# Fitting a nanobody to a PaaI family thioesterase

How does a binder cover greasy side chains when charged ones stand right beside them? This site on a PaaI family thioesterase from Alcaligenaceae mixes tryptophans and leucines, which favor burial, with arginines, which are costly to take out of water.

The target sequence: MTDVPETPINMPNHDRPDVEAALAAAGWRRLNGGTFMNHIGPLWTTKDEADWRYGLQADARHLNPAGQVHGGVLQTLIDHVLSLVAWRAVDRRACITLHTDSQFLSGVSSGEFIEAHATETHRTRGMIFMRGSLAVGTRPVLHAQGIFKILSDRNGDNARHITPSV

The starting nanobody: QVQLQESGGGSVQAGGSLRLSCVASGSLSDFELLDWYRQAPGKQRELVAGIESNGFPSYGDFVKGRFTISRDNAKNTVYLQMDSLKPEDTAVYYCAALNEFFYFPPDKYWGHGTQVTVSS

The two are predicted to dock like this:
Amino acid sequence: MTDVPETPINMPNHDRPDVEAALAAAGWRRLNGGTFMNHIGPLWTTKDEADWRYGLQADARHLNPAGQVHGGVLQTLIDHVLSLVAWRAVDRRACITLHTDSQFLSGVSSGEFIEAHATETHRTRGMIFMRGSLAVGTRPVLHAQGIFKILSDRNGDNARHITPSV
Amino acid sequence: QVQLQESGGGSVQAGGSLRLSCVASGSLSDFELLDWYRQAPGKQRELVAGIESNGFPSYGDFVKGRFTISRDNAKNTVYLQMDSLKPEDTAVYYCAALNEFFYFPPDKYWGHGTQVTVSS
Repeated sequence: MTDVPETPINMPNHDRPDVEAALAAAGWRRLNGGTFMNHIGPLWTTKDEADWRYGLQADARHLNPAGQVHGGVLQTLIDHVLSLVAWRAVDRRACITLHTDSQFLSGVSSGEFIEAHATETHRTRGMIFMRGSLAVGTRPVLHAQGIFKILSDRNGDNARHITPSV
Repeated sequence: QVQLQESGGGSVQAGGSLRLSCVASGSLSDFELLDWYRQAPGKQRELVAGIESNGFPSYGDFVKGRFTISRDNAKNTVYLQMDSLKPEDTAVYYCAALNEFFYFPPDKYWGHGTQVTVSS
């Protein structure tokens, strides 16, 4: 049995032309999720008539010693998606996670595409309540809930300060 | 080292139109999200419109079909077409760009702003 050589640490793990071609043909695009998410990514996104959908192609980088996708990877994926969908829902106002929990339902193998979905379930003036899920096809993988504090624009988050262009 | 530069602001009467432009020094295709914000005197800055790298637009509720955002990657330019302008639209309009989607809170690149004044 011939082992596949390890990818050099400085190469992106998302260089899979066959996977990229199949996902693009199915209407998905890569989403730049930031430094940490890109290490396990790329994150994929698409929009259907109702909602944004997200996904992660599982591969060897994601596996625990038993050969299944690590629970920490699944938690990272759903945490990112809950937060992103909340942020979209509140007109890009900053949100702070107050609570998340997850129920792990089934394992994931390398080569499977994990779809993530999140939706708002309730909103108050200062909080937004989220529900999310991970699945491979019709197989449920994880269910989650999240509660986020919506920050006030008047407090002037670091991202809202006006900085002159140089 | 990305710089954003707005243009196209000015004074118009209510019911008039303006087209704002935002030109980037780098490639627009490097950004996941390109937004227009506005800030009226004494008020907080608010989202007017945004356009994602896949071309999907979004608008603040107050826009109600009066504004249209678009992008031209070949010219490295984002446009905001503003029609049926009202005095309430008077503000400084800013272009902003995000090169990554973060869930808390993203750093943005900002332009200098362009003044829009709508007289009754």

Every complex described here is modeled, and every outcome is a prediction rather than a measurement. A script chooses mutations and applies them to the template, the best design so far. Numbering runs sequentially along each chain, without an antibody scheme, and mutations are always in the binder.

## L34V

L34, in CDR1, has no steady contact with the target. Does shortening it to valine matter?

The mutation is expected to help, and it enters the template. V34 makes no steady contact either, so contacts don't explain the gain, although the nanobody does shift position.

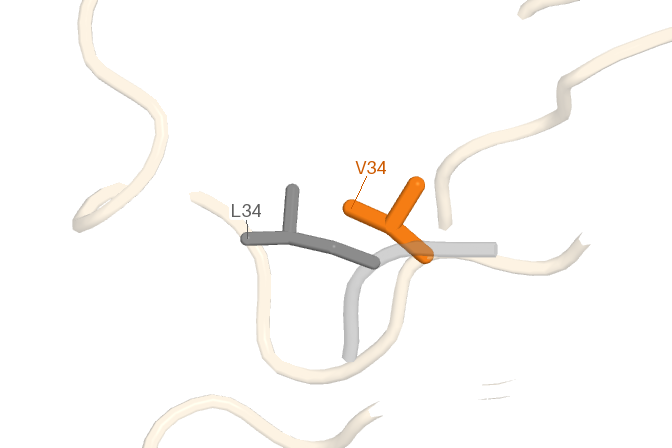
L34V, with the old side chain gray and the new one orange; target residues, blue in other close-ups, are too distant to appear. The close-ups each come from a single predicted structure, whose polar contacts are dashed; only those that persist from model to model count as bonds in the text.

## E52L and Y103M

E52, in CDR2, forms salt bridges with target R29 and R88 and rests against target W52. Y103, in CDR3, has no steady partner. What if they become leucine and methionine?

Predicted binding is about the same, so the template stays. In a shifted pose, L52 meets target L31 and W52, M103 remains unengaged, and binder N54 gains hydrogen bonds to target R29 and R30. These contacts may offset the lost salt bridges.

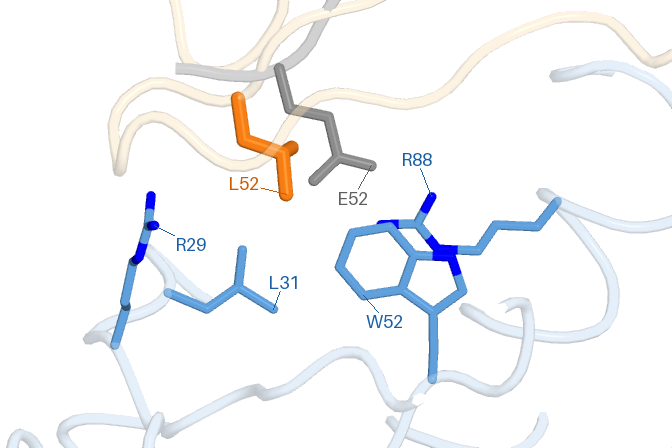
E52L beside target R29, L31, W52 and R88.

## N54W and Y103L

N54, in CDR2, lies against target R29, while Y103 has no lasting contact. How do tryptophan and leucine fare in their places?

The candidate underperforms in silico and is dropped. Its complex cannot be modeled reliably. Tryptophan may be too bulky beside target R29, but the two mutations cannot be separated.

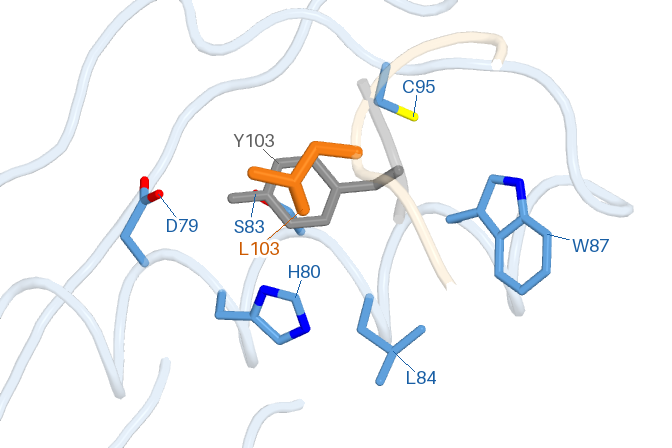
Y103L with target D79, H80, S83, L84, W87 and C95.

## E52Y

Can tyrosine alone replace E52, with its salt bridges to target R29 and R88 and its contact with target W52?

This candidate is predicted to bind more weakly, and the template is kept. No dependable pose emerges. Since the leucine candidate holds level, lost charge is probably not the whole reason; the larger ring may fit poorly in this template.

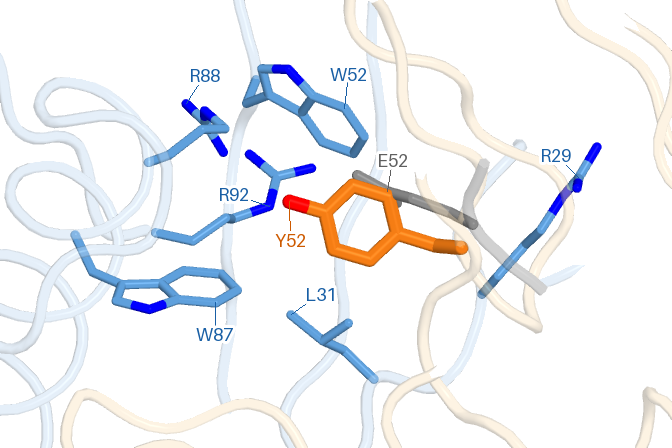
E52Y among target R29, L31, W52, W87, R88 and R92.

## D35E and S58G

Target R92 makes a salt bridge with D35 in CDR1 and a hydrogen bond with S58 in CDR2. What happens when the acid lengthens and the serine becomes glycine?

The pair is predicted to be severely damaging and is discarded. The model finds no convincing placement. Disturbing both partners of that arginine is a plausible cause, though either mutation could dominate.

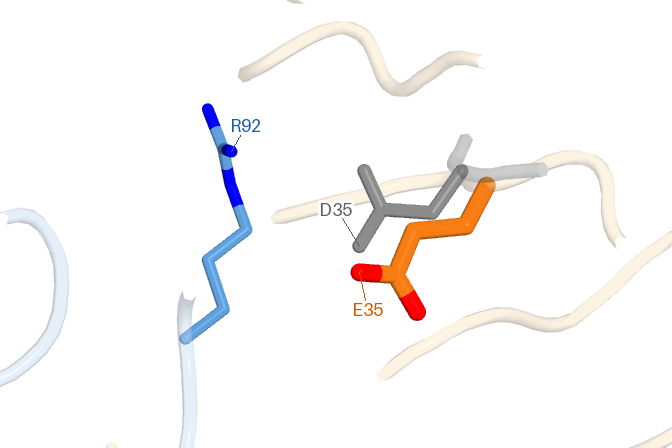
D35E next to target R92.

## Y103N and F104I

In CDR3, Y103 lacks a steady contact and F104 leans on target I96. Do asparagine and isoleucine suit these spots?

Together they are expected to hurt, and neither is kept. The pose moves, with I104 still on target I96 and N103 only grazing target A94. Trading both rings for smaller side chains may bury less nonpolar surface.

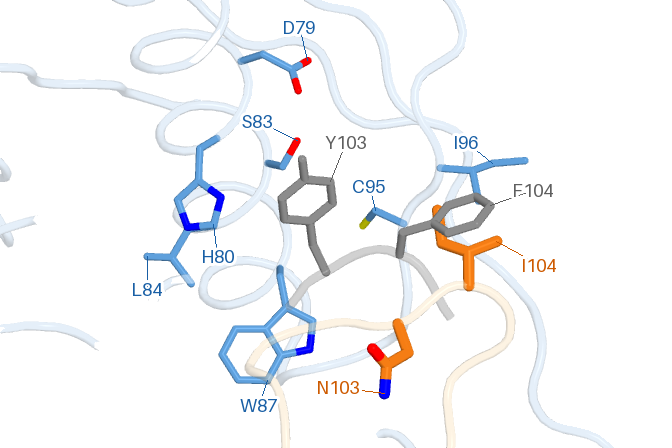
Y103N and F104I near target H80, S83, L84, W87, C95 and I96.

## E52Y and K108L

E52 engages target R29, R88 and W52, while K108 in CDR3 just brushes target R92 and H161. What does tyrosine at 52 do alongside leucine at 108?

The combination is predicted to diminish binding sharply, leaving the template unchanged. The drop exceeds that of E52Y alone, suggesting that K108L adds a cost here, but there is no trustworthy pose to show why.

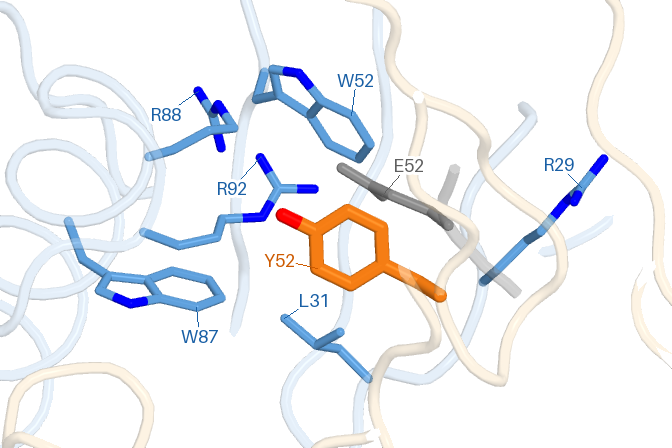
E52Y in this double mutant, with target R29, L31, W52, W87, R88 and R92.

## L98R and Y103P

L98, in CDR3, sits against target W87, and Y103 still has no firm partner. What comes of arginine at 98 and proline at 103?

The candidate outperforms in silico and becomes the template. R98 keeps the tryptophan contact, and in an adjusted pose P103 settles on target S83, L84 and W87. Proline's compact ring may fit this helix while stiffening the loop, though neither mutation is tested alone.

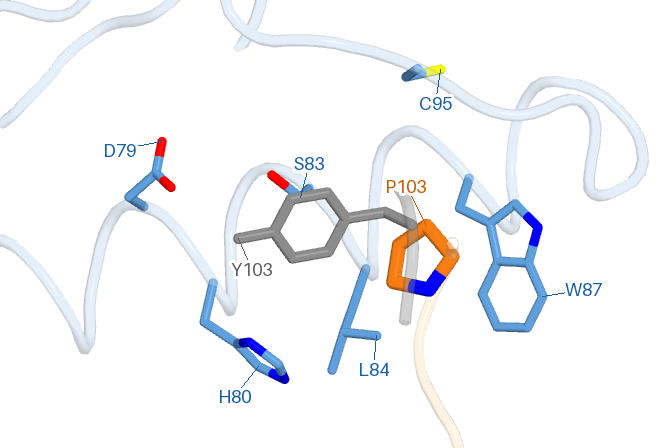
Y103P with target D79, H80, S83, L84, W87 and C95.

## N99K and F101E

In CDR3, N99 and F101 both hydrogen-bond through their backbones to target N32, and the F101 ring touches target L31, L84, W87 and R88. Can lysine and glutamate take over?

They are expected to hurt badly and are left behind. With no reliable pose, the reason is an inference: glutamate would put a charge in a largely nonpolar patch, and lysine may add its own penalty.

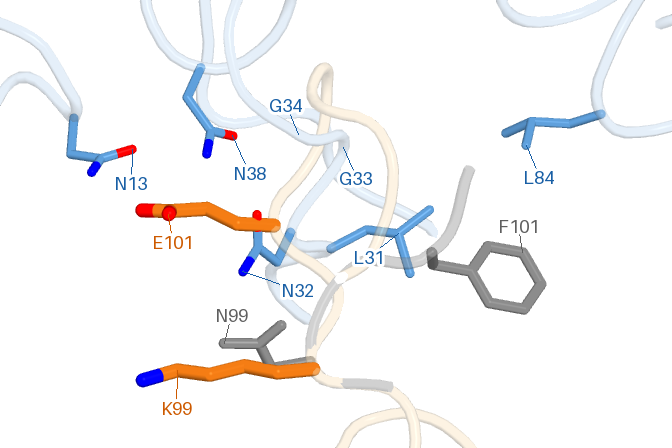
N99K and F101E laid onto the template's pose, near target L31, N32, G33, G34 and L84.

## F101S and P103N

F101 covers the patch around target L31 and W87, and P103 contacts target S83, L84 and W87. How about serine and asparagine, polar but uncharged?

This candidate is predicted to bind far more weakly, so the template stands. S101 hydrogen-bonds to the backbone of target N32 but loses the ring's packing, and N103 only skims target W87, A94 and C95. The pose shifts, and salt bridges to target R29 disappear. Hydrogen bonding apparently cannot repay these losses.

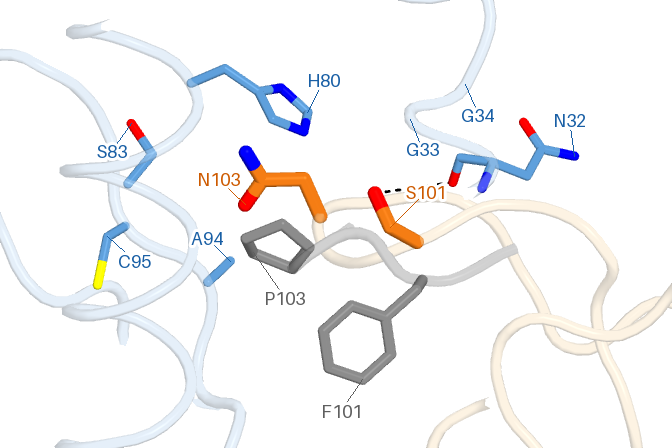
F101S and P103N with target N32, G33, G34, H80, S83, A94 and C95.

## S58D and F101A

S58 now makes only glancing contact with target R92, while F101 lies against target L31, L84, W87 and R88. What follows from aspartate at 58 and alanine at 101?

The pair is predicted to boost binding and is carried forward. As the pose shifts, D58 forms a salt bridge with target R92 and touches target W52. A101 retains target L31 and W87, plus the backbone bond to N32. The new charge pair may supply the gain while alanine preserves enough nonpolar contact, but their shares are unknown.

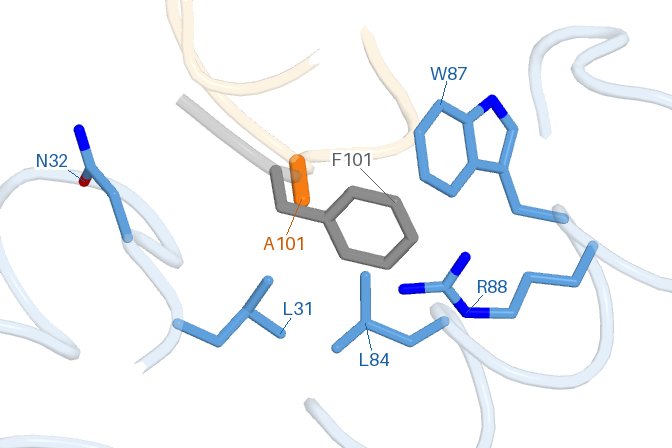
F101A beside target L31, N32, L84, W87 and R88.

## E52Y with D58 present

In this template, E52 touches target L31 and W52 and pairs with target R88, but no longer with R29. How does tyrosine fare here?

It is predicted to be advantageous and joins the template. Y52 keeps both packing contacts and hydrogen-bonds to target R92. Binder D58 pairs with target R88 in the resulting complex, which may make the glutamate dispensable. The same mutation can thus have opposite predicted effects in different surroundings.

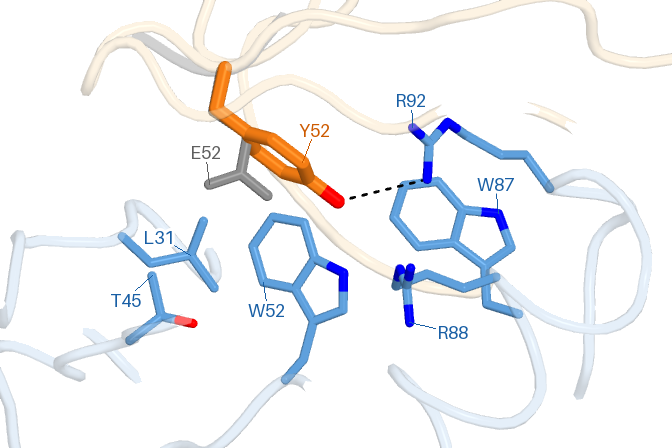
E52Y among target L31, T45, W52, W87, R88 and R92.

## D58G

D58 rests on target W52 and R88 and forms salt bridges with target R88 and R92. What if it becomes glycine?

The candidate underperforms by a wide margin in silico, and D58 stays. G58 has no steady contact, the pose moves, and binder N54 loses its hydrogen bonds to target R29 and R30. This single mutation suggests that the aspartate anchors CDR2.

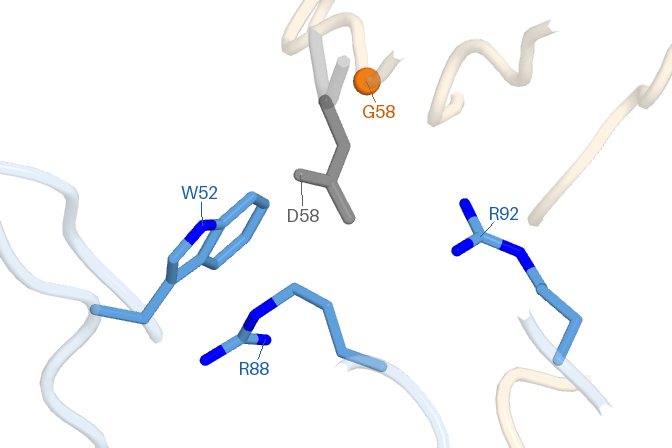
D58G with target W52, R88 and R92.

## P106R and K108V

In CDR3, P106 has no stable contact and K108 scarcely reaches target R92. Do arginine and valine make a difference?

The candidate is predicted to bind more tightly and becomes the template. R106 merely brushes target A159, as V108 does target I162, which explains little. The benefit may be indirect: framework Y37 gains a hydrogen bond to the backbone of target D91, and binder L47 and P105 reach target R88 and I96, respectively, although some other contacts lapse.

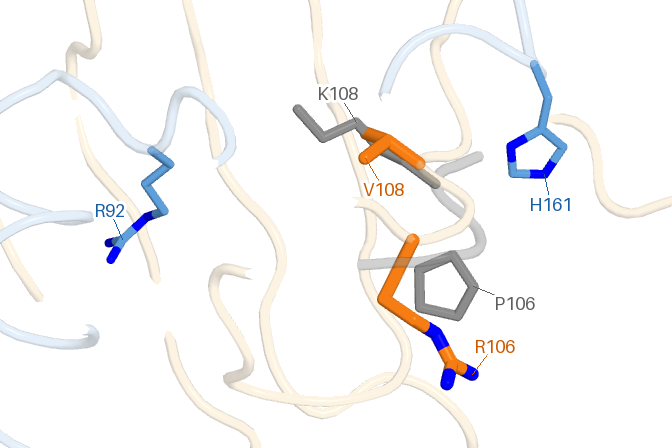
P106R and K108V near target R92 and H161.

## N54D

N54 lies against target R29 and hydrogen-bonds to it and to the backbone of target R30. What does the similarly shaped but charged aspartate do?

It is predicted to be tolerated, with no clear gain, so the template keeps N54. D54 makes a salt bridge with target R29 but gives up the hydrogen bonds, probably an even trade.

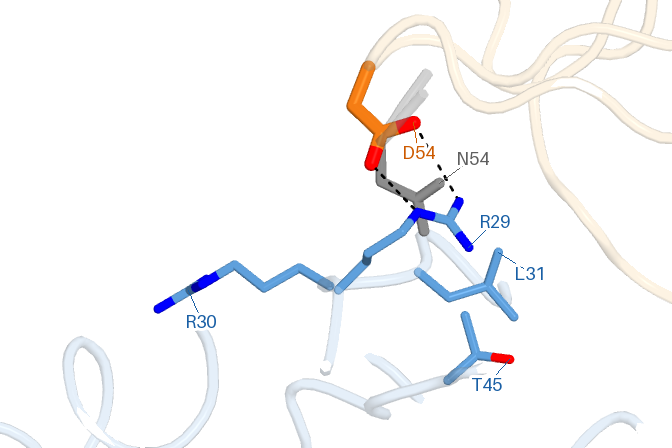
N54D beside target R29, R30, L31 and T45.

## The resulting design

The best design carries L34V, E52Y, S58D, L98R, F101A, Y103P, P106R and K108V. It is predicted to bind far more tightly than the starting nanobody, and its interface is modeled with confidence.

Its sequence: QVQLQESGGGSVQAGGSLRLSCVASGSLSDFELVDWYRQAPGKQRELVAGIYSNGFPDYGDFVKGRFTISRDNAKNTVYLQMDSLKPEDTAVYYCAARNEAFPFPRDVYWGHGTQVTVSS

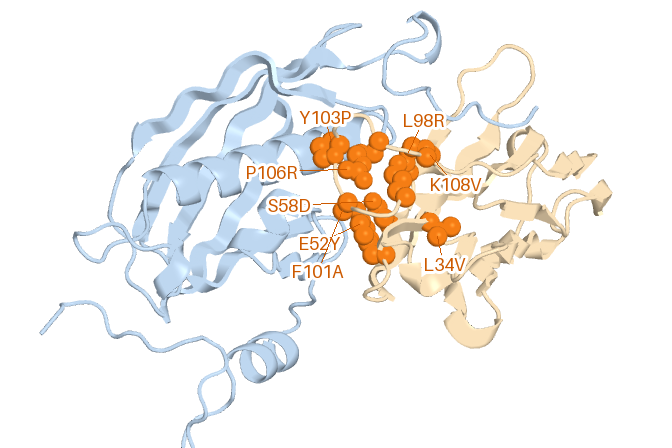
The final complex, with the target pale blue, the binder pale orange and the mutated side chains as orange spheres.

## What this target wants

The predictions favor aspartates at binder positions 35 and 58, both facing target R92, with D58 also reaching target R88. The evidence is clearest for 58, the only one of the two changed alone. Tyrosine at 52 is favored against target L31 and W52, but only in the later template containing D58. Position 54 accepts asparagine or aspartate.

In CDR3, the models favor nonpolar contact: alanine suffices at 101 against target L31, proline at 103 sits on target S83 and W87, and phenylalanine at 104 covers target I96. Backbone hydrogen bonds from binder positions 99 and 101 tie the loop to target N32. Positions with little direct contact, such as 34, 106 and 108, also deserve attention.

The predictions argue against glycine at 58. Less certainly, because they come in paired mutations, they also disfavor polar or charged side chains at 101, asparagine at 103, tryptophan at 54, glutamate at 35 and leucine at 108.